The target is a thioredoxin domain-containing protein from Planctomycetota.

Target sequence: MPRADRPDVKLEVIDEQGFAAALRRHRGKVVLVDFWATWCGPCVELFPHTVQLHRRLGDQGLAVISVSLDDPVDDRADVLEFLTHQDATFENFVSRYGAGTKSIEVFEIVDGAVPHFKLYDRHGKLQKTFASGSEGIDPAQIDLAVKALLKNM

Starting minibinder: NRVDLKDPADKAALKELIRMIRALFELIGELTPEEKALLNRLYFEQDAVRQGENKDKAEFERIFAETKALLERVRARQ

Predicted starting complex, target first:
Amino acid sequence: MPRADRPDVKLEVIDEQGFAAALRRHRGKVVLVDFWATWCGPCVELFPHTVQLHRRLGDQGLAVISVSLDDPVDDRADVLEFLTHQDATFENFVSRYGAGTKSIEVFEIVDGAVPHFKLYDRHGKLQKTFASGSEGIDPAQIDLAVKALLKNM
Amino acid sequence: NRVDLKDPADKAALKELIRMIRALFELIGELTPEEKALLNRLYFEQDAVRQGENKDKAEFERIFAETKALLERVRARQ
Repeated sequence: MPRADRPDVKLEVIDEQGFAAALRRHRGKVVLVDFWATWCGPCVELFPHTVQLHRRLGDQGLAVISVSLDDPVDDRADVLEFLTHQDATFENFVSRYGAGTKSIEVFEIVDGAVPHFKLYDRHGKLQKTFASGSEGIDPAQIDLAVKALLKNM
Repeated sequence: NRVDLKDPADKAALKELIRMIRALFELIGELTPEEKALLNRLYFEQDAVRQGENKDKAEFERIFAETKALLERVRARQ
């Protein structure tokens, strides 16, 4: 079956209120949020790991949300094309505010940079943030934190 | 002589460069260690252009040509 016809890969524009609503919809699940962009090489390199976590742990109580900091108008087609190629069947968003400081502020992206991950427990409480630094983000540390939170409850 | 990201032609060329860099990261498992080092350099150079930190048109054209050549070389091995 050709991948070009994939109706289950969707992309919506989101702001801070929509993000809070998305987290609320997943109450009861551990939520991993992947903040990324098509222009971010390390994000692109890490994204298959996020997809693998969704596939492996989705029916064990993990919800995955992606939020792209690409331009919601100019880059929408590129974002959707990438997500489709990755078979990203979880909830996918692009920030209403694009790559600017507004996105950093409203999503509280601590280092002001992507890749950036947020991990919420089953009660919707932020438990861990994985921020890029001089050494990058270690995907094994994401795995450990996710599995630890899945055991709680 | 200088990159102007408000100029539609320069903006379009930058978008194409970003797409090529992304394609290389999607193929990173197919790259040799030397090619990965080159990709990392090209990525940081492209990011300086994207952020407006490097406006040298000759440098932009070099980054573009090197990125395109790397992508074509990797795809030819597929």

All structures and binding changes here are computed predictions, not laboratory measurements.

## Trial 1: Positions 19, 22 and 26

Our model suggests that editing the binder with Arg19His, Arg22Tyr and Glu26Trp greatly hinders recognition of the target. In the starting design's first helix, Arg19 forms a salt bridge with the target's Asp78, Arg22 lies against its Thr38, Val44 and Phe82, and Glu26 also meets Phe82. The variant cannot be placed reliably, perhaps because of lost charge or crowding. The start remains the working design.

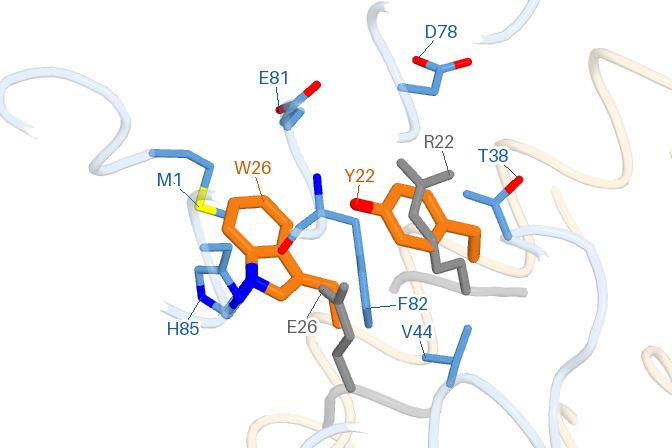
Arg22Tyr and Glu26Trp near target Thr38, Val44 and Phe82, with old side chains gray, new ones orange and target residues blue. In every panel, a dashed line is a polar contact in that particular model; the description keeps to bonds found in a majority of the models.

## Trial 2: Positions 19, 26 and 50

Where Arg19Tyr, Glu26Phe and Arg50Met are made, this binder's predicted affinity falls steeply. The edits remove the charge facing the target's Asp78, put a ring beside its Phe82, and replace the second-helix arginine resting on its Trp39. No dependable complex emerges to show which matters, and none is kept.

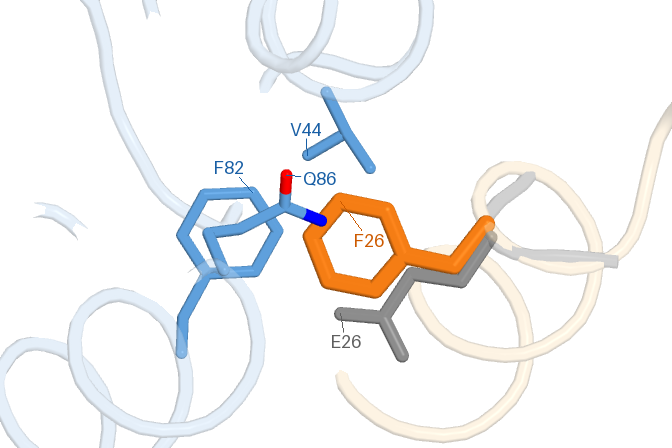
Glu26Phe, overlaid on the earlier pose, near target Val44, Phe82 and Gln86.

## Trial 3: Positions 15, 25 and 28

Lys15Arg with Phe25Leu and Ile28Tyr is worth a look, because it severely impairs predicted binding. Originally, Lys15 engages the target's Asp75 and Asp74 backbone, Phe25 covers its Gly41 and Val44, and Ile28 touches its Glu45. Glycine lacks a side chain, so a flat ring may cover it better than leucine, but the variant's placement is too uncertain to tell. The edits are dropped.

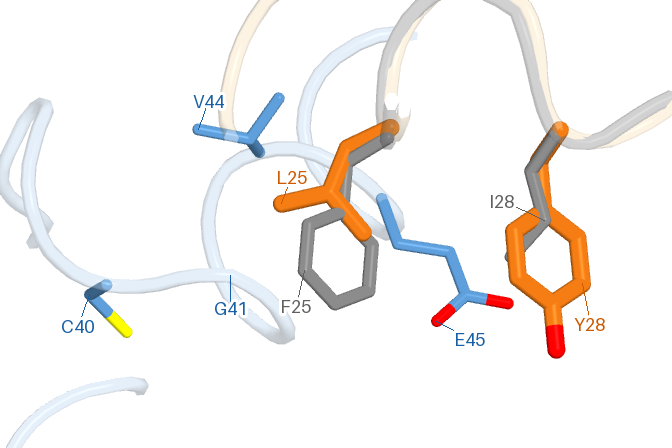
Phe25Leu and Ile28Tyr, overlaid on the earlier pose, near target Gly41, Val44 and Glu45.

## Trial 4: Positions 18 and 22

Our model suggests that Ile18Lys with Arg22Met enhances recognition of the target. Ile18 touches only the target's Trp39. Lys18 keeps that contact, hydrogen-bonds to Thr38 and reaches the acidic Asp75 and Asp78 with its positive tip. Met22 retains the target's Thr38 and Phe82 but loses Val44, and its uncharged chain plausibly suits this greasy patch.

Elsewhere, the binder's Glu26 gains hydrogen bonds to the target's His85 and Gln86, and Tyr43 gains one to the Gly41 backbone, while Lys11 loses its salt bridge to Asp74. Both edits enter the working design, with the credit undivided.

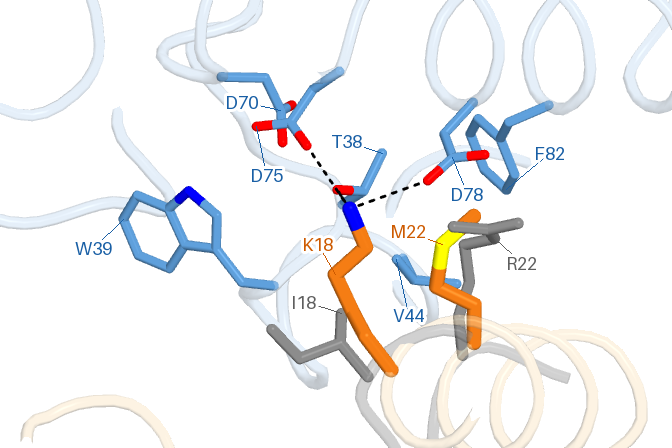
Ile18Lys and Arg22Met among target Thr38, Trp39, Asp75, Asp78 and Phe82.

## Trial 5: Positions 25 and 28

Where Phe25Trp and Ile28Arg are made, predicted affinity drops sharply. Arginine might seem a natural partner for the target's Glu45, but the model finds no trustworthy binding mode. Tryptophan may be too bulky over the target's Gly41 and Val44. Neither edit is kept.

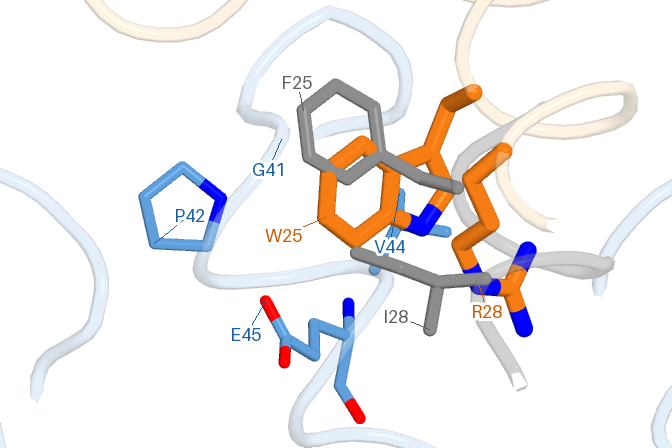
Phe25Trp and Ile28Arg near target Gly41, Pro42, Val44 and Glu45.

## Trial 6: Positions 26 and 34

Glu26Met with Glu34Asp merits a look, because it hardly moves predicted binding. Met26 gives up glutamate's hydrogen bonds and lies against the target's Val44, Phe82 and His85, while Met22 also reaches Val44. Binder position 34 makes no lasting contact either way. Nonpolar contact may roughly repay the lost bonds, and the working design stays unchanged.

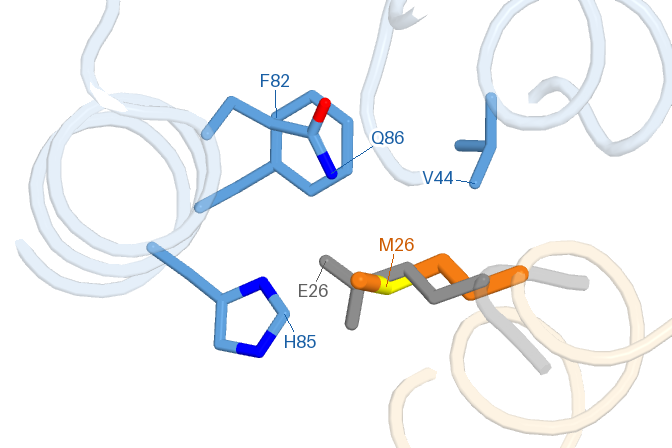
Glu26Met beside target Val44, Phe82, His85 and Gln86.

## Trial 7: Positions 18 and 26

Our model suggests that Lys18Ile with Glu26Met greatly enhances recognition of the target. Ile18 gives up lysine's polar bonds but still touches the target's Thr38 and Trp39, while Met26 rests against its Phe82 and His85. The binder's Met22 gains Val44 and Lys11 regains Asp74, although Tyr43 loses its backbone hydrogen bond.

Since Glu26Met makes little difference alongside Glu34Asp, the gain may come from isoleucine or from the pairing. Burying nonpolar surface can outweigh salt bridges, whose charges must shed water to form. Both edits are carried forward.

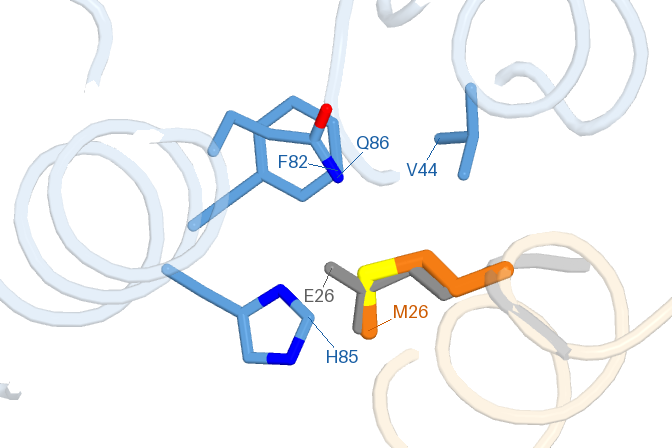
Glu26Met with target Val44, Phe82, His85 and Gln86.

## Trial 8: Positions 14 and 58

Where Leu14Tyr and Ala58Glu are made, modelled affinity falls a long way. Neither original residue holds a lasting contact. Tyr14 only grazes the target's Trp39, and Glu58, in the binder's third helix, stays clear of the target. The contacts do not explain the loss, and both edits are discarded.

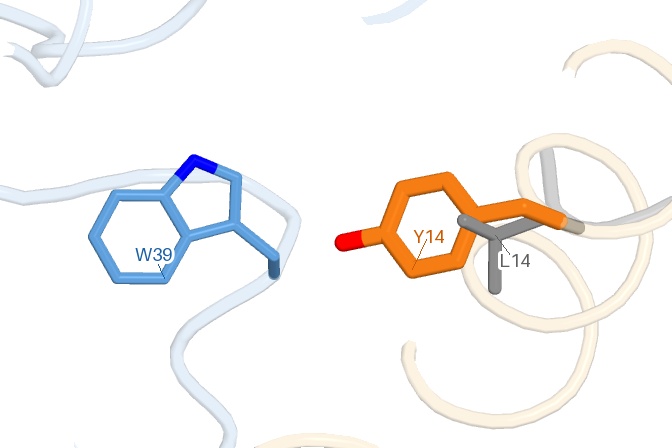
Leu14Tyr near target Trp39.

## Trial 9: Positions 18 and 45

Ile18Lys with Glu45Gln is instructive, because it badly impairs predicted binding. Lys18 recovers its bonds to the target's Thr38, Asp75 and Asp78, while binder position 45 stays off the interface. Added bonds evidently do not guarantee a better prediction, and the contacts leave this result unexplained. The working design keeps Ile18 and Glu45.

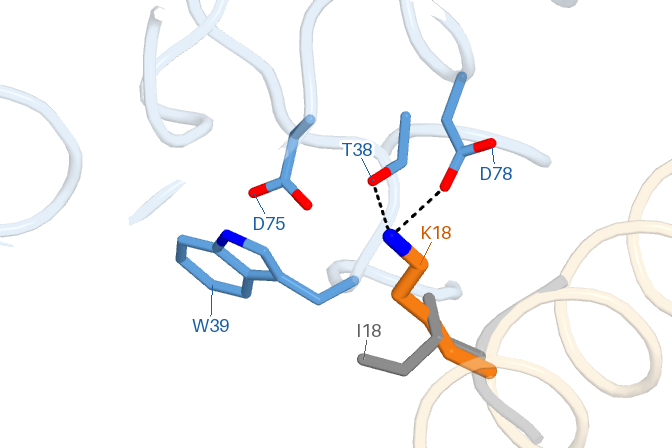
Ile18Lys beside target Thr38, Trp39, Asp75 and Asp78.

## Trial 10: Positions 18 and 40

Our model suggests that Ile18Lys with Asn40Tyr hinders recognition of the target. Lys18 makes the same polar bonds, and Tyr40 reaches from the second helix to hydrogen-bond with the target's Glu45, where asparagine has no steady partner. The cost of stripping water from these groups may exceed the return. Neither edit is adopted.

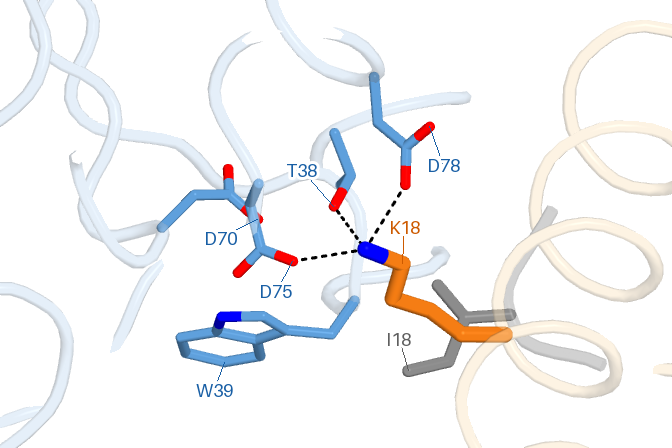
Ile18Lys near target Thr38, Trp39, Asp70, Asp75 and Asp78.

## Trial 11: Positions 28 and 50

Where Ile28Leu and Arg50Met are made, expected affinity declines steeply. Leu28 still touches the target's Glu45 and Met50 its Trp39, so the contacts offer no clear cause. One possibility is that a positive charge suits the tryptophan's electron-rich ring better than methionine does. The pair is set aside.

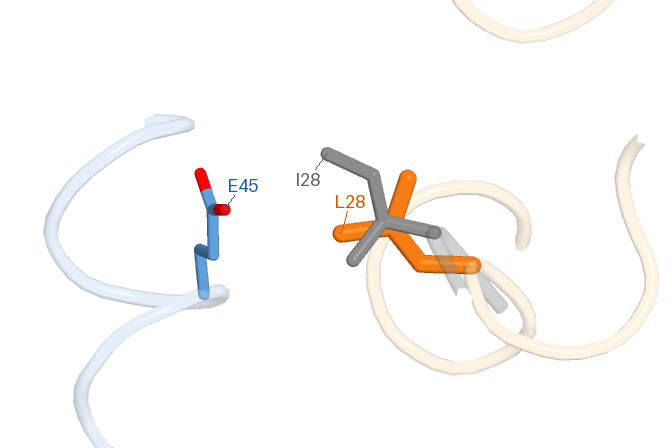
Ile28Leu against target Glu45.

## Trial 12: Positions 1, 18 and 76

Asn1Gln with Ile18Lys and Ala76Arg deserves attention, because it greatly impairs predicted binding. Binder positions 1 and 76, near the chain ends, make no lasting contact before or after. Lys18 again bridges to the target's Asp75 and Asp78, while Lys15 loses the salt bridge to Asp78 that it has in the working design. The lysines may compete, though that need not explain so large a loss. The edits are dropped.

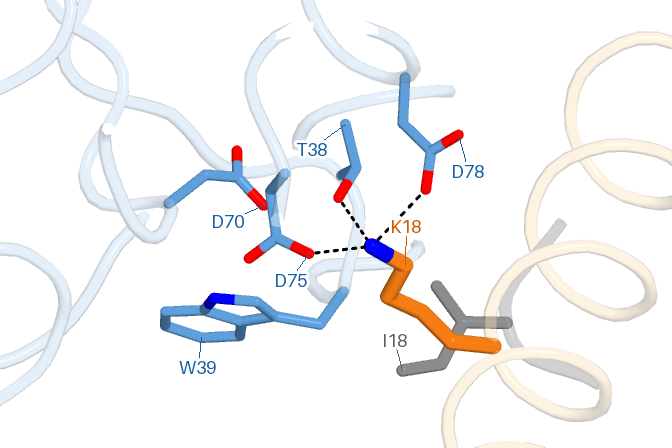
Ile18Lys with target Thr38, Trp39, Asp75 and Asp78.

## Trial 13: Positions 46 and 50

Our model suggests that Gln46Arg with Arg50Lys hinders recognition of the target. Gln46 only brushes the target's Trp39, whereas Arg46 hydrogen-bonds to its backbone, and Lys50 still meets that residue. Arginine's flat tip may fit the ring better than lysine or methionine at position 50, though neither is tested alone. The working design stands.

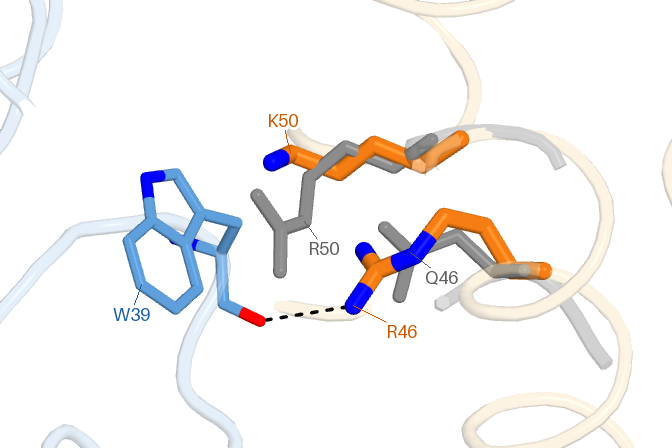
Gln46Arg and Arg50Lys around target Trp39.

## Trial 14: Positions 9, 22 and 25

Where Ala9Asp, Met22Arg and Phe25Trp are made, predicted affinity plunges. Ala9 lies off the interface, but the other edits return a charge to the target's Thr38, Val44 and Phe82 patch and enlarge the ring over its Gly41. Either could disturb the fit, and the model cannot settle on a complex. None is retained.

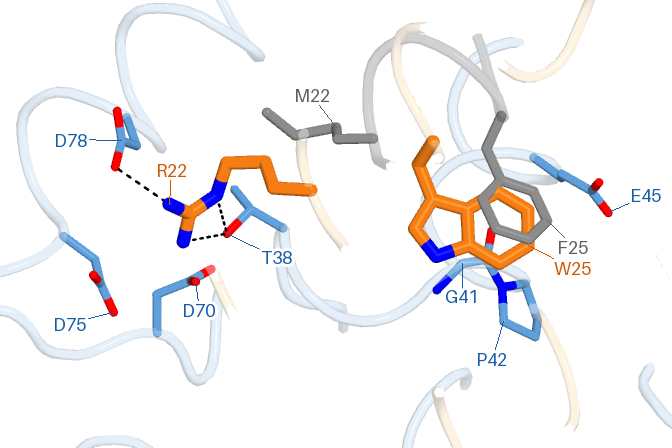
Met22Arg and Phe25Trp near target Thr38, Gly41, Pro42 and Glu45.

## Trial 15: Positions 18 and 19

Ile18Thr with Arg19Val is worth examining, because it severely impairs modelled binding. Threonine offers less nonpolar surface to the target's Thr38 and Trp39, and valine cannot form a salt bridge with its Asp78. These are likely costs, though the variant has no reliable placement to confirm them. Both edits are left behind.

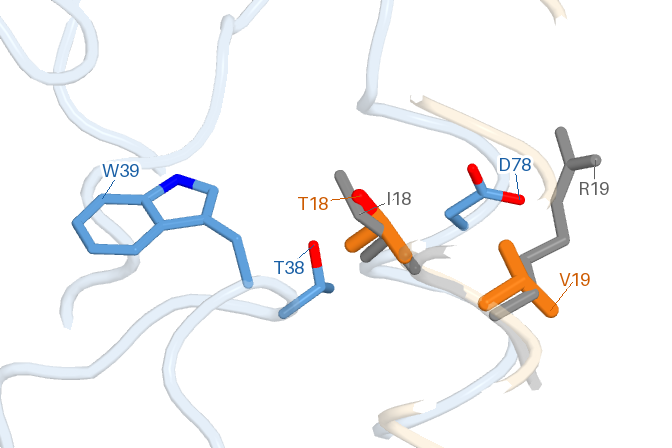
Ile18Thr and Arg19Val near target Thr38, Trp39 and Asp78.

## Trial 16: Positions 19 and 43

Our model suggests that Arg19Gln with Tyr43Arg strongly hinders recognition of the target. Gln19 reduces the salt bridge with the target's Asp78 to a hydrogen bond. Tyr43 covers the target's Cys40, Gly41 and Pro42, but Arg43 touches only Pro42, and the binder's Met26 also loses His85. Weaker charge pairing and thinner coverage may both contribute, and neither edit is kept.

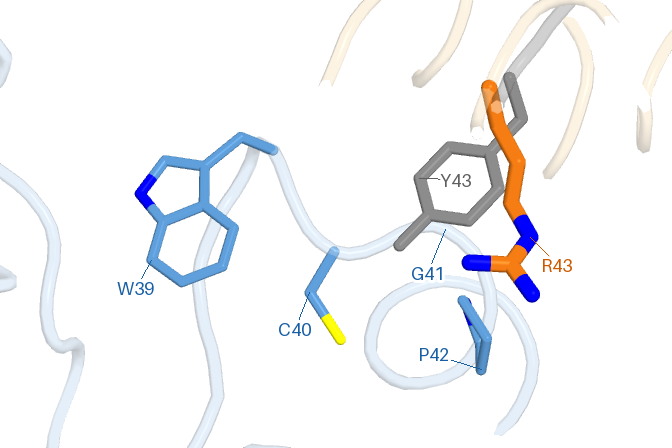
Tyr43Arg beside target Trp39, Cys40, Gly41 and Pro42.

## Trial 17: Positions 15, 18 and 22

Where Lys15Met, Ile18Met and Met22Arg are made, computed affinity falls sharply. The edits remove a positive charge from the target's aspartates, put a more flexible chain by its Trp39 and add charge near its Phe82. That plausibly mismatches both the acidic and nonpolar patches, but no credible complex is found. The working design is unchanged.

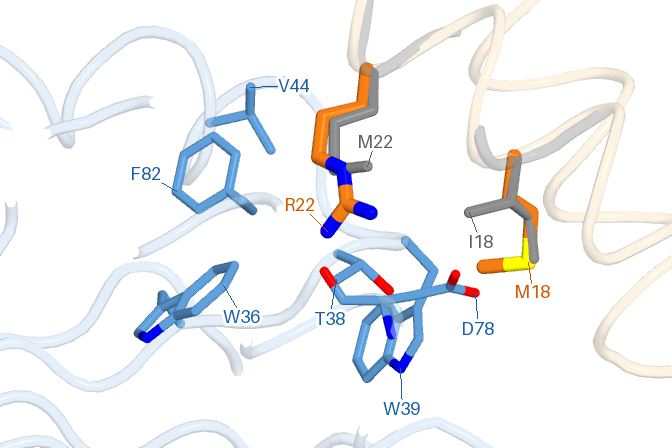
Ile18Met and Met22Arg, overlaid on the earlier pose, near target Thr38, Trp39, Val44 and Phe82.

## Trial 18: Positions 19 and 50

Arg19Lys with Arg50Met is worth a look, because it greatly impairs predicted binding. Lys19 keeps the salt bridge to the target's Asp78 and adds one to Glu81, while Met50 still touches its Trp39. The contacts show no obvious defect, but Arg50Met recurs in large losses, which casts suspicion on it. Both arginines stay.

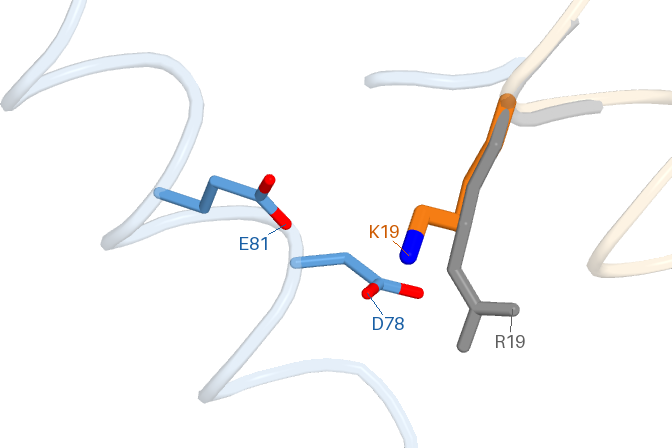
Arg19Lys with target Asp78 and Glu81.

## Trial 19: Positions 18, 46 and 51

Our model suggests that Ile18Lys with Gln46Phe and Gln51Arg enhances recognition of the target. Phe46 turns a glancing contact with the target's Trp39 into a firm one between aromatic residues. Lys18 restores its bonds to the target's Thr38, Asp75 and Asp78, Lys15 loses Asp78, and binder position 51 remains without a steady partner.

Because Ile18Lys appears in both gains and losses, Phe46 is a tempting explanation, but no variant isolates it. All three edits join the working design.

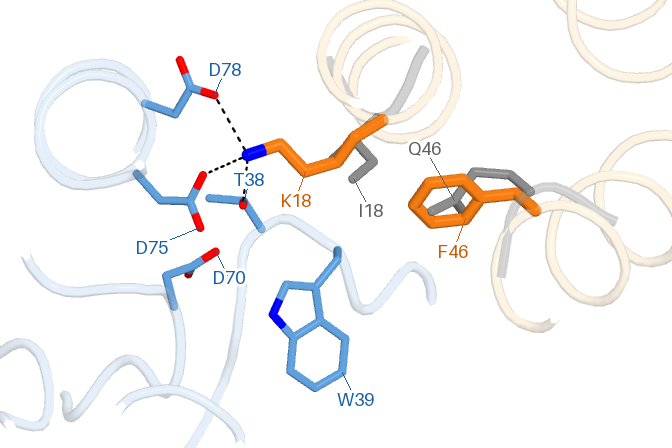
Ile18Lys and Gln46Phe near target Thr38, Trp39, Asp75 and Asp78.

## What the predictions favor

The best design overall comes from trial 19 and carries Ile18Lys, Arg22Met, Glu26Met, Gln46Phe and Gln51Arg. It is predicted to bind far better than the start, with a confidently modelled interface.

Final sequence: NRVDLKDPADKAALKELKRMIMALFMLIGELTPEEKALLNRLYFEFDAVRRGENKDKAEFERIFAETKALLERVRARQ

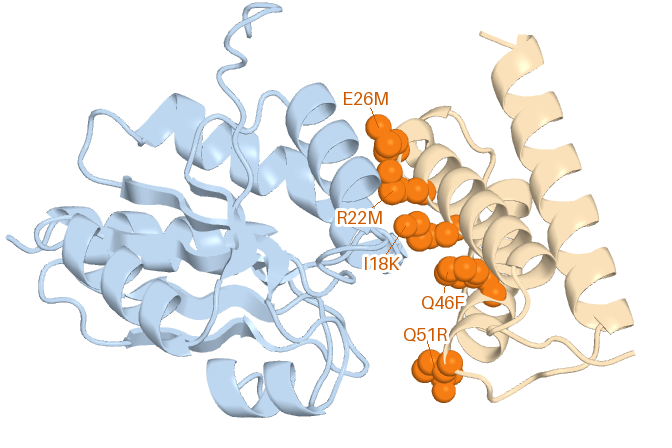
The final complex, with the target pale blue, the binder pale orange and side chains that differ from the start as orange spheres.

Since the edits come in groups, preferences at single positions are inferences. The predictions favor flexible, nonpolar methionines at binder positions 22 and 26, against the target's Thr38, Val44, Phe82 and His85. They favor Phe25 and Tyr43 as aromatic cover for the target's stretch from Cys40 to Val44, with Ile28 beside its Glu45. The target's Trp39 appears best served by an aromatic ring at binder position 46 and arginine at 50.

The target's Asp74, Asp75 and Asp78 call for positive partners, supplied by Lys11, Lys18 and Arg19, while Lys15 bonds to the Asp74 backbone. Binder position 18 can take lysine or isoleucine, depending on the accompanying edits.

The predictions argue against restoring arginine at 22, putting large rings at 26, or replacing Arg19, Phe25, Ile28, Tyr43 or Arg50, even with similar residues. They also caution against adding polar bonds for their own sake, or assuming that edits away from the interface are harmless.